The target is the periplasmic heavy metal sensor.

Target sequence: MSARLKQVLYSVGIVGAMLLTSNVYSQPKGNNTNRHDQMREEMKAKMQEVFKQLDLSPEQEEQLQAHRKNHRGQTGEFREILKAKRETLKNELQKEELNMEEIYKIHNELKGLHSKKADHRLEGILEVRKILTAEQFRKFCELRKEMRSMKRKGKRKEFY

Starting minibinder sequence: SDYEFDDDAQDVFNDMVDEVEERIADGEDPEEVVMQGFSDFFDYLEANYTPEEYARFAEITYAYLALMMPWLDFMGVP

Every structure and binding effect described here is a computed prediction, not an experimental measurement.

Problem: What happens when the binder's third helix receives the swaps P70I/M75F?

Solution: Computed binding goes up. Ile70 keeps the proline's contacts with target Met47 and Phe140 and adds Val50. Phe75 touches target Ile125 and Phe137, as the methionine does, and also reaches Val128 and Phe140. Fuller hydrophobic packing is a plausible cause, though the binder also moves and neither swap is tested alone. This design becomes the template, the running best on which new swaps are made.

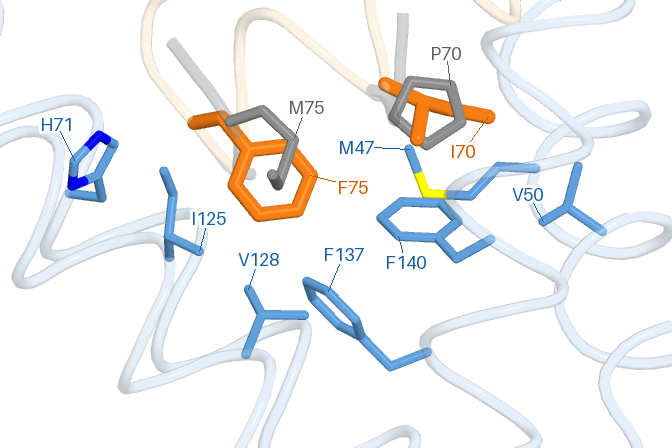
P70I/M75F near target Met47, Val50, Val128 and Phe140, with old side chains in gray, new ones in orange and target residues in blue. In every panel, a dashed line is a polar contact in that particular model; the discussion ignores those that don't recur across predictions.

Problem: How does the template respond to E21W/Y64W/D73E, in its first and third helices?

Solution: The variant is inferior by the score and is set aside. Trp21 gives up a salt bridge to target Arg148, Trp64 trades target Lys151 for Leu5 and Met150, and Glu73 pairs with target Arg68 but no longer Arg72. The binder shifts, and its Asn14 and Val17 leave target Lys151, so a loosened first helix may contribute.

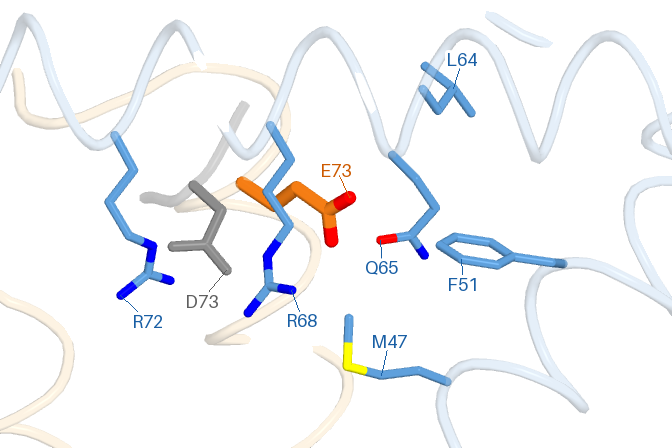
D73E beside target Leu64, Arg68 and Arg72.

Problem: What does W71N/D73N/F74W do near the end of the third helix?

Solution: It is predicted to stabilize the complex, and all three swaps enter the template. Trp74 retains most of the phenylalanine's contacts and adds target Leu54, Val128 and Leu132, suggesting that the larger ring fills a hydrophobic pocket more completely. Asn71 replaces tryptophan packing with a hydrogen bond to target Arg144, while Asn73 exchanges salt bridges for a hydrogen bond to target Arg68. This trial cannot divide the credit.

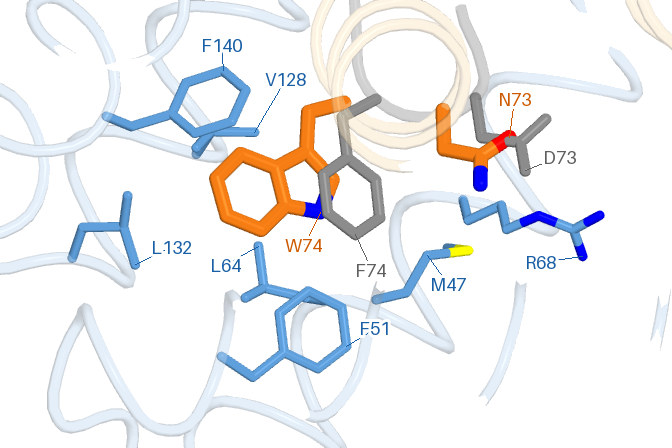
F74W and D73N among target Phe51, Leu64, Arg68, Val128, Leu132 and Phe140.

Problem: What comes of placing tyrosines in the first and third helices with E21Y/W74Y?

Solution: Computed binding goes down, so the template stays. Tyr21 rests against target Lys151, which the glutamate only grazes. Tyr74 loses target Phe51, Leu54 and Leu132, along with a backbone hydrogen bond to His67, and the binder repositions. A smaller ring with a polar hydroxyl may suit this greasy pocket less well.

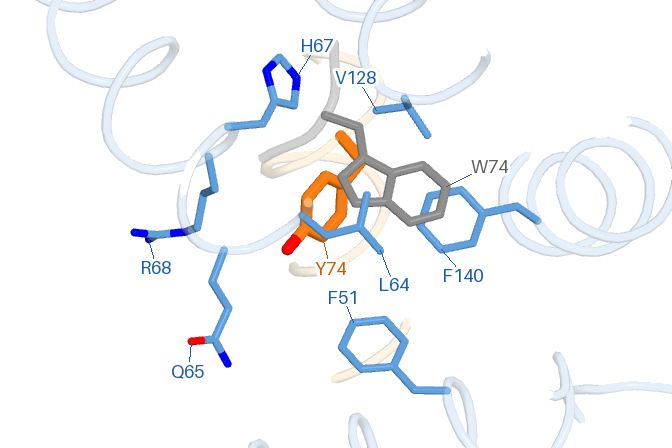
W74Y with target Phe51, Leu64, His67, Arg68 and Val128.

Problem: How does L65V/V77S, in the third helix and the tail beyond it, compare?

Solution: Predicted binding is about the same, and neither swap is kept. Val65 touches target Met43 just as leucine does. Ser77 hydrogen-bonds to target Arg121, which the valine already does through its backbone. Both smaller residues seem able to cover the existing roles.

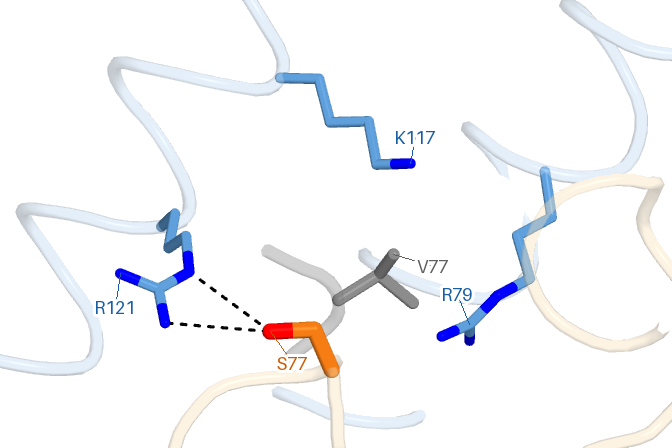
V77S near target Arg79, Lys117 and Arg121.

Problem: Does lengthening three aspartates in the first two helices and their connecting loop, D18E/D29E/D43E, matter?

Solution: By the score it makes little difference, and the template is unchanged. The glutamates remain near target Lys151, Arg79 and Arg35, respectively, but none keeps its salt bridge. Perhaps having negative charge nearby matters more here than exact pairing.

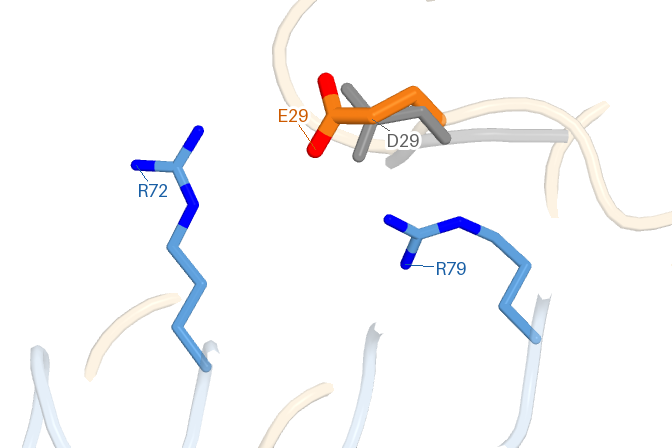
D29E alongside target Arg72 and Arg79.

Problem: What if a first-helix swap accompanies tyrosine at binder position 74, as N14D/W74Y?

Solution: The pair is predicted to destabilize the complex and is dropped. Asp14 stays against target Lys151, moving its hydrogen bond to the backbone of Arg152. Tyr74 keeps the bond to target His67 this time, yet loses Leu54, Val128, Leu132 and Phe140. Reduced pocket filling is again a likely cost.

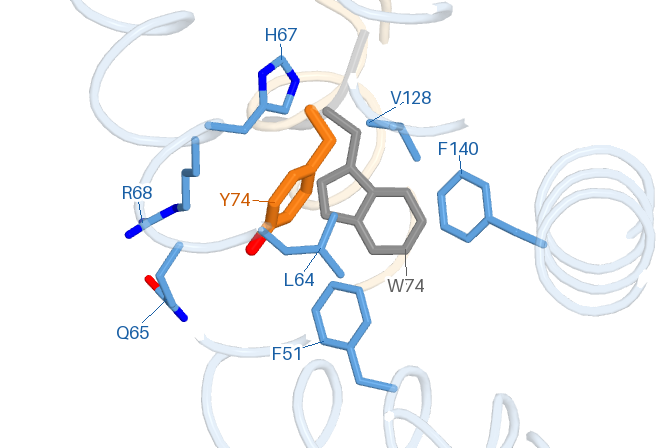
W74Y surrounded by target Phe51, Leu64, His67, Val128 and Phe140.

Problem: Where does M35I/Y54F, in the second and third helices, leave the design?

Solution: It is roughly level by the score, so the template stands. Ile35 keeps target Arg40 but exchanges Met39 and Met43 for His36. Without a hydroxyl, Phe54 cannot hydrogen-bond to target Arg35 and lies against Leu20 instead. These gains and losses may be small, or may cancel.

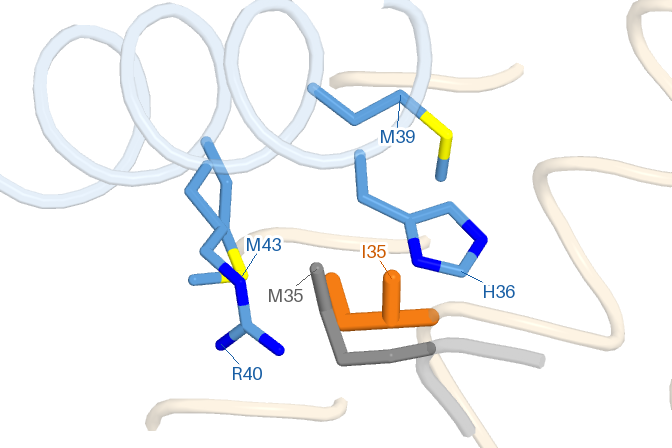
M35I next to target His36, Met39, Arg40 and Met43.

Problem: What follows from E21Q/F75D, which removes a charge from the first helix and adds one to the third?

Solution: Computed binding goes down sharply, and the swaps are discarded. Gln21, like the glutamate, only brushes target Lys151. Asp75, however, gives up the ring's packing against target Ile125, Val128, Phe137 and Phe140, and the binder shifts. The likely problem is a short, charged side chain at a hydrophobic site, where shedding water is costly.

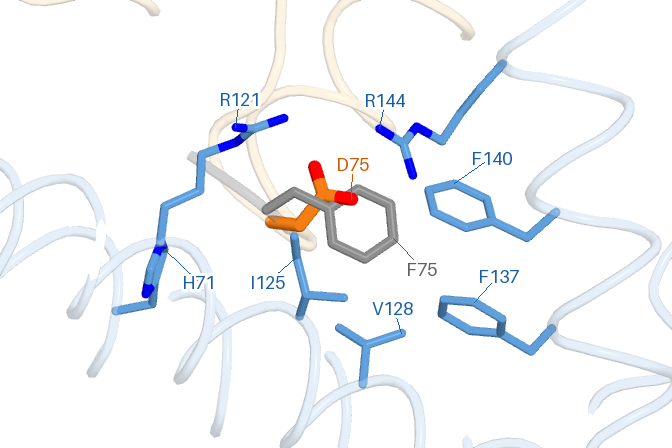
F75D with target Ile125, Val128, Phe137, Phe140 and Arg144.

Problem: How does D26E/E31L/F38R, spanning the first two helices, fare?

Solution: It is far inferior by the score and is not adopted. Leu31 cannot form the glutamate's salt bridges to target Arg68 and Arg72, and touches Arg40 instead. Glu26 loses a backbone hydrogen bond to target Arg86, and the repositioned binder's Asp29 leaves target Arg79. Arg38 gains a salt bridge to target Glu42, apparently too little compensation for the lost arginine contacts.

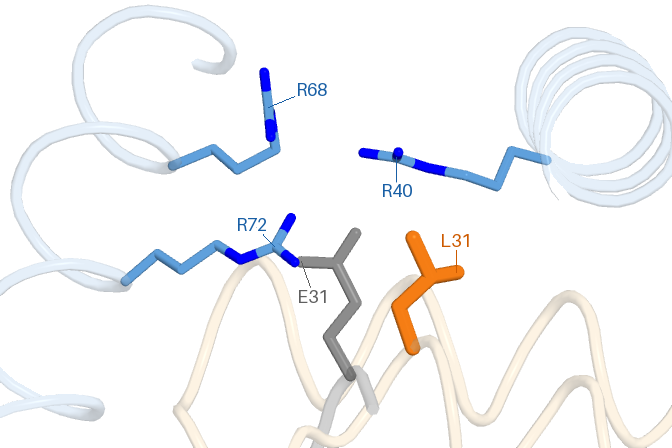
E31L near target Arg40, Arg68 and Arg72.

Problem: What does Y3F/F75M do by changing the opening loop and restoring the third helix's methionine?

Solution: Computed binding hardly moves, and the template keeps Tyr3 and Phe75. Phe3 lets go of target Val15 and Leu19. Met75 misses target Val128 but still covers Ile125, Phe137 and Phe140. That patch seems to need a sizeable hydrophobic side chain, though not necessarily a ring.

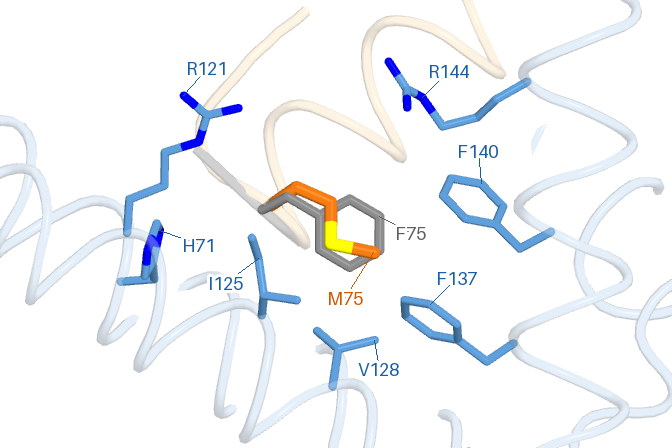
F75M beside target Ile125, Val128, Phe137 and Phe140.

Problem: What is the effect of Y62L/N73D, both in the third helix?

Solution: Predicted stability is essentially unchanged, as is the template. Leu62 retains target Glu42 but loses Tyr25, Met39 and Lys46. Asp73 forms a salt bridge to target Arg68 in place of a hydrogen bond. Either the new charge pair offsets the lost packing, or both positions are fairly tolerant.

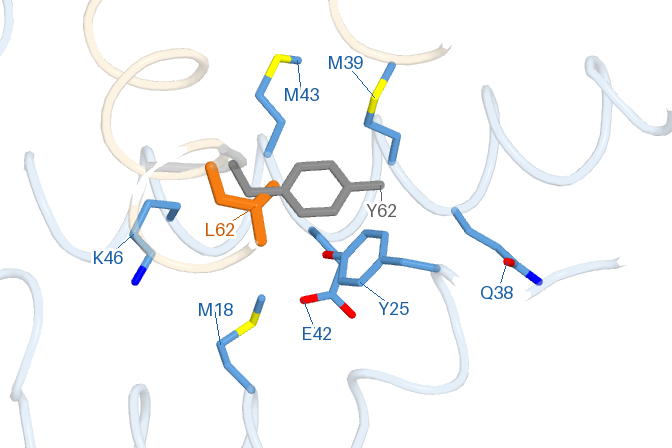
Y62L among target Tyr25, Met39, Glu42 and Lys46.

Problem: What happens when two third-helix neighbours shrink through N71S/L72V?

Solution: The design is superior by the score and becomes the template. Ser71 preserves the hydrogen bond to target Arg144 and adds contact with Phe140. Neither leucine nor valine at binder position 72 touches the target consistently, so any effect there is probably indirect. Elsewhere, binder Asp29 gains a salt bridge to target Arg72, and binder Pro78 a backbone hydrogen bond to target Arg144. The benefit may be spread across these adjustments.

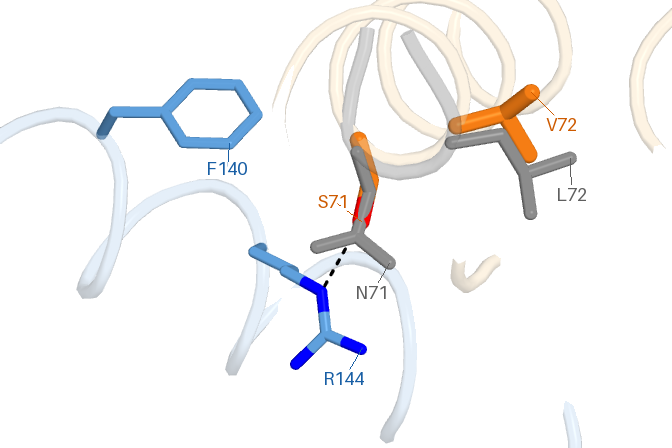
N71S/L72V with target Phe140 and Arg144.

Problem: How does this template take D2E/W74Y, in the opening loop and third helix?

Solution: The pair is predicted to destabilize the complex greatly and is left behind. Binder position 2 has no lasting target contact with either acid. Tyr74 loses target Leu54, Leu56, Val128, Leu132 and Phe140. W74Y has now lost ground with three different partners, which strongly suggests that the pocket prefers tryptophan.

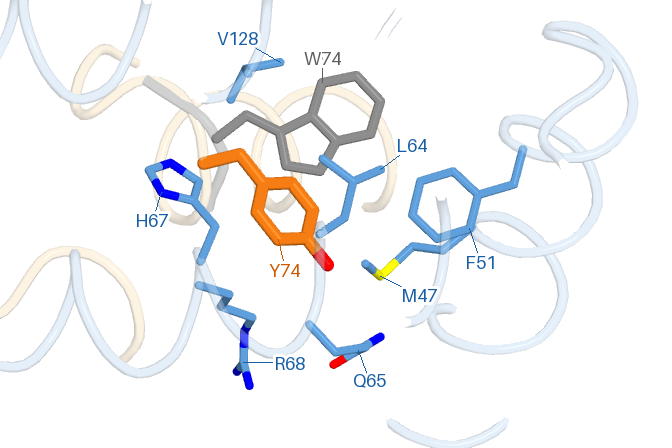
W74Y near target Phe51, Leu64, His67, Arg68 and Val128.

Problem: What does Q36M/E46Q change along the second helix?

Solution: Computed binding holds about steady, and the template is retained. Met36 only skims target His36, as the glutamine does. Gln46 replaces a salt bridge to target Arg35 with hydrogen bonds to Arg35 and Gln27, so a neutral polar partner appears adequate here.

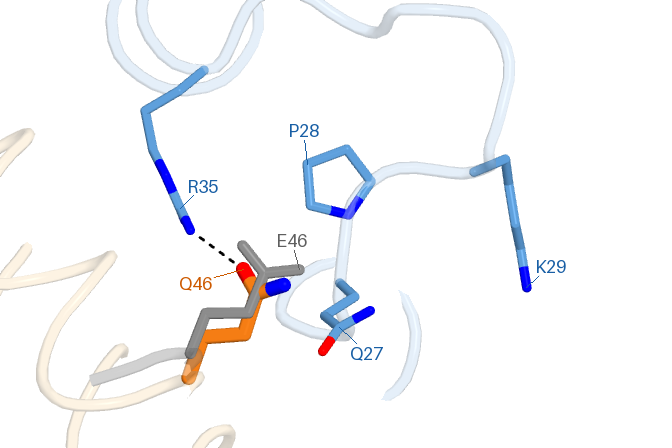
E46Q beside target Gln27 and Arg35.

Problem: What if acids enter the opening loop and third helix through Y3D/F75E?

Solution: Computed binding goes down, and neither is carried forward. Asp3 loses the tyrosine's contacts with target Tyr10 and Val15. In a shifted complex, Glu75 keeps target Ile125 and forms a salt bridge to Arg144, but abandons Val128, Phe137 and Phe140. The bridge may soften the loss compared with aspartate, although the template and accompanying swap differ between those trials.

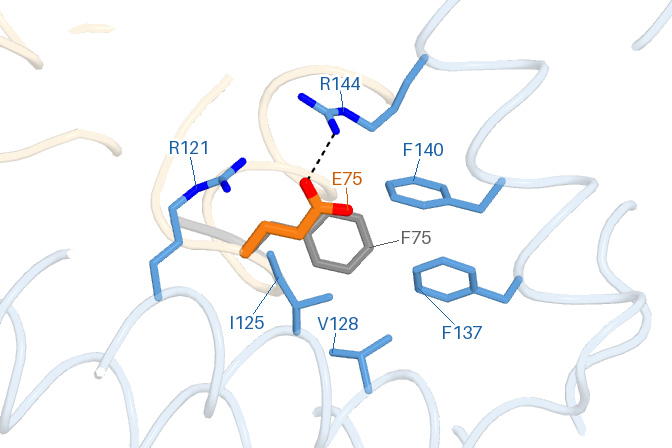
F75E among target Ile125, Phe137, Phe140 and Arg144.

Problem: How does D43F/S71P, in the second and third helices, turn out?

Solution: By the score it is far inferior, so the template remains. Phe43 lies against target Arg35, His36 and Met39 but sacrifices the salt bridge to Arg35. Pro71 touches target Leu64 and Phe140 but loses the hydrogen bond to Arg144, and the binder moves. Proline lacks a backbone amide hydrogen and may distort the helix just before binder Trp74, though either swap could be responsible.

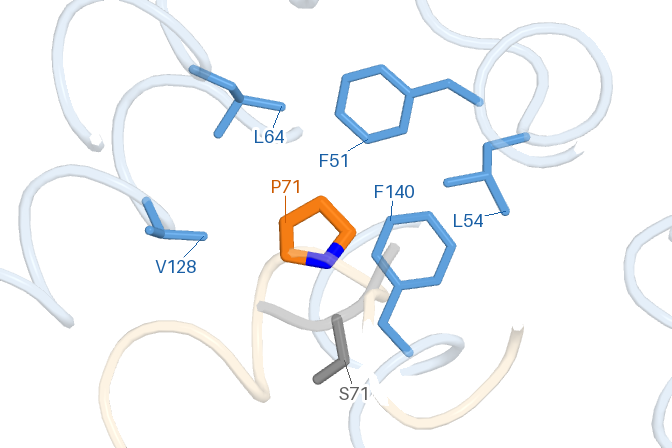
S71P near target Leu64 and Phe140, with the old binder overlaid on the new pose.

Problem: What results from F38Q/A66I, a polar swap in the second helix and a bulkier one in the third?

Solution: It is predicted to destabilize the complex and is not kept. Gln38 sits more firmly against target Met39, while Ile66 adds target Ile14 and Met43 to the alanine's Lys46 and Met47 contacts. These local gains do not explain the decline. Extra bulk may displace the binder, which loses interactions with target Arg79, Lys151 and Lys153.

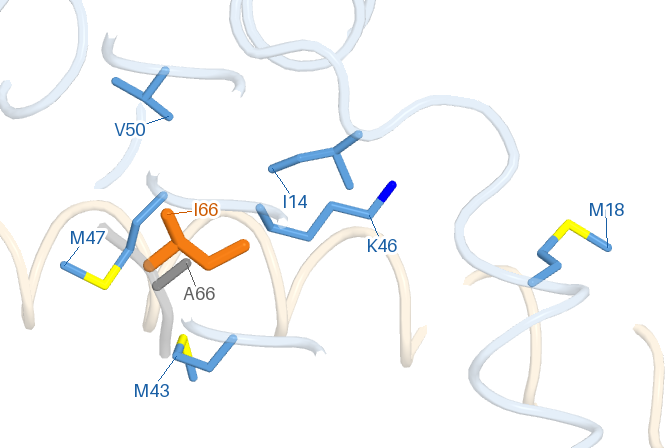
A66I next to target Ile14, Met43, Lys46 and Met47.

The best design overall is the template established by N71S/L72V. It carries P70I/W71S/L72V/D73N/F74W/M75F relative to the start, is far superior to it by the score, and has a confidently predicted interface.

Final sequence: SDYEFDDDAQDVFNDMVDEVEERIADGEDPEEVVMQGFSDFFDYLEANYTPEEYARFAEITYAYLALMMISVNWFGVP

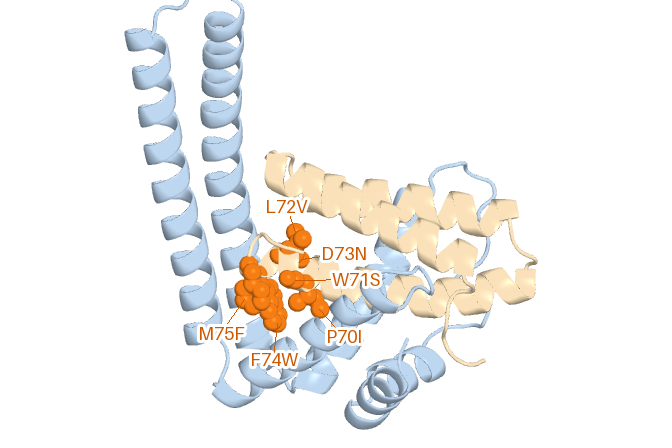
The whole final complex, with the target in pale blue, the binder in pale orange and side chains that differ from the start as orange spheres.

Above all, the predictions favor a binder whose third helix fills the target's hydrophobic pocket. They favor tryptophan at position 74, reaching from target Phe51 and Leu64 to Leu54, Val128 and Leu132. Position 75 suits phenylalanine or methionine against target Ile125, Phe137 and Phe140. The best design also has hydrophobic Ile70 beside target Met47 and Val50, and small, polar Ser71 bonded to target Arg144, though neither is tested alone.

Around this core, the predictions favor acidic or polar side chains facing the target's arginines, with binder Glu31 near target Arg68 and Arg72 and binder Asp43 near target Arg35 worth preserving as acids. Binder positions 35, 46, 62, 65, 73 and 77 appear to allow some variation. The clearest things to avoid are tyrosine at 74 and an acid at 75. More tentatively, because the swaps come in groups, the predictions also disfavor hydrophobic replacements at 31 or 43, extra bulk at 66 and proline at 71.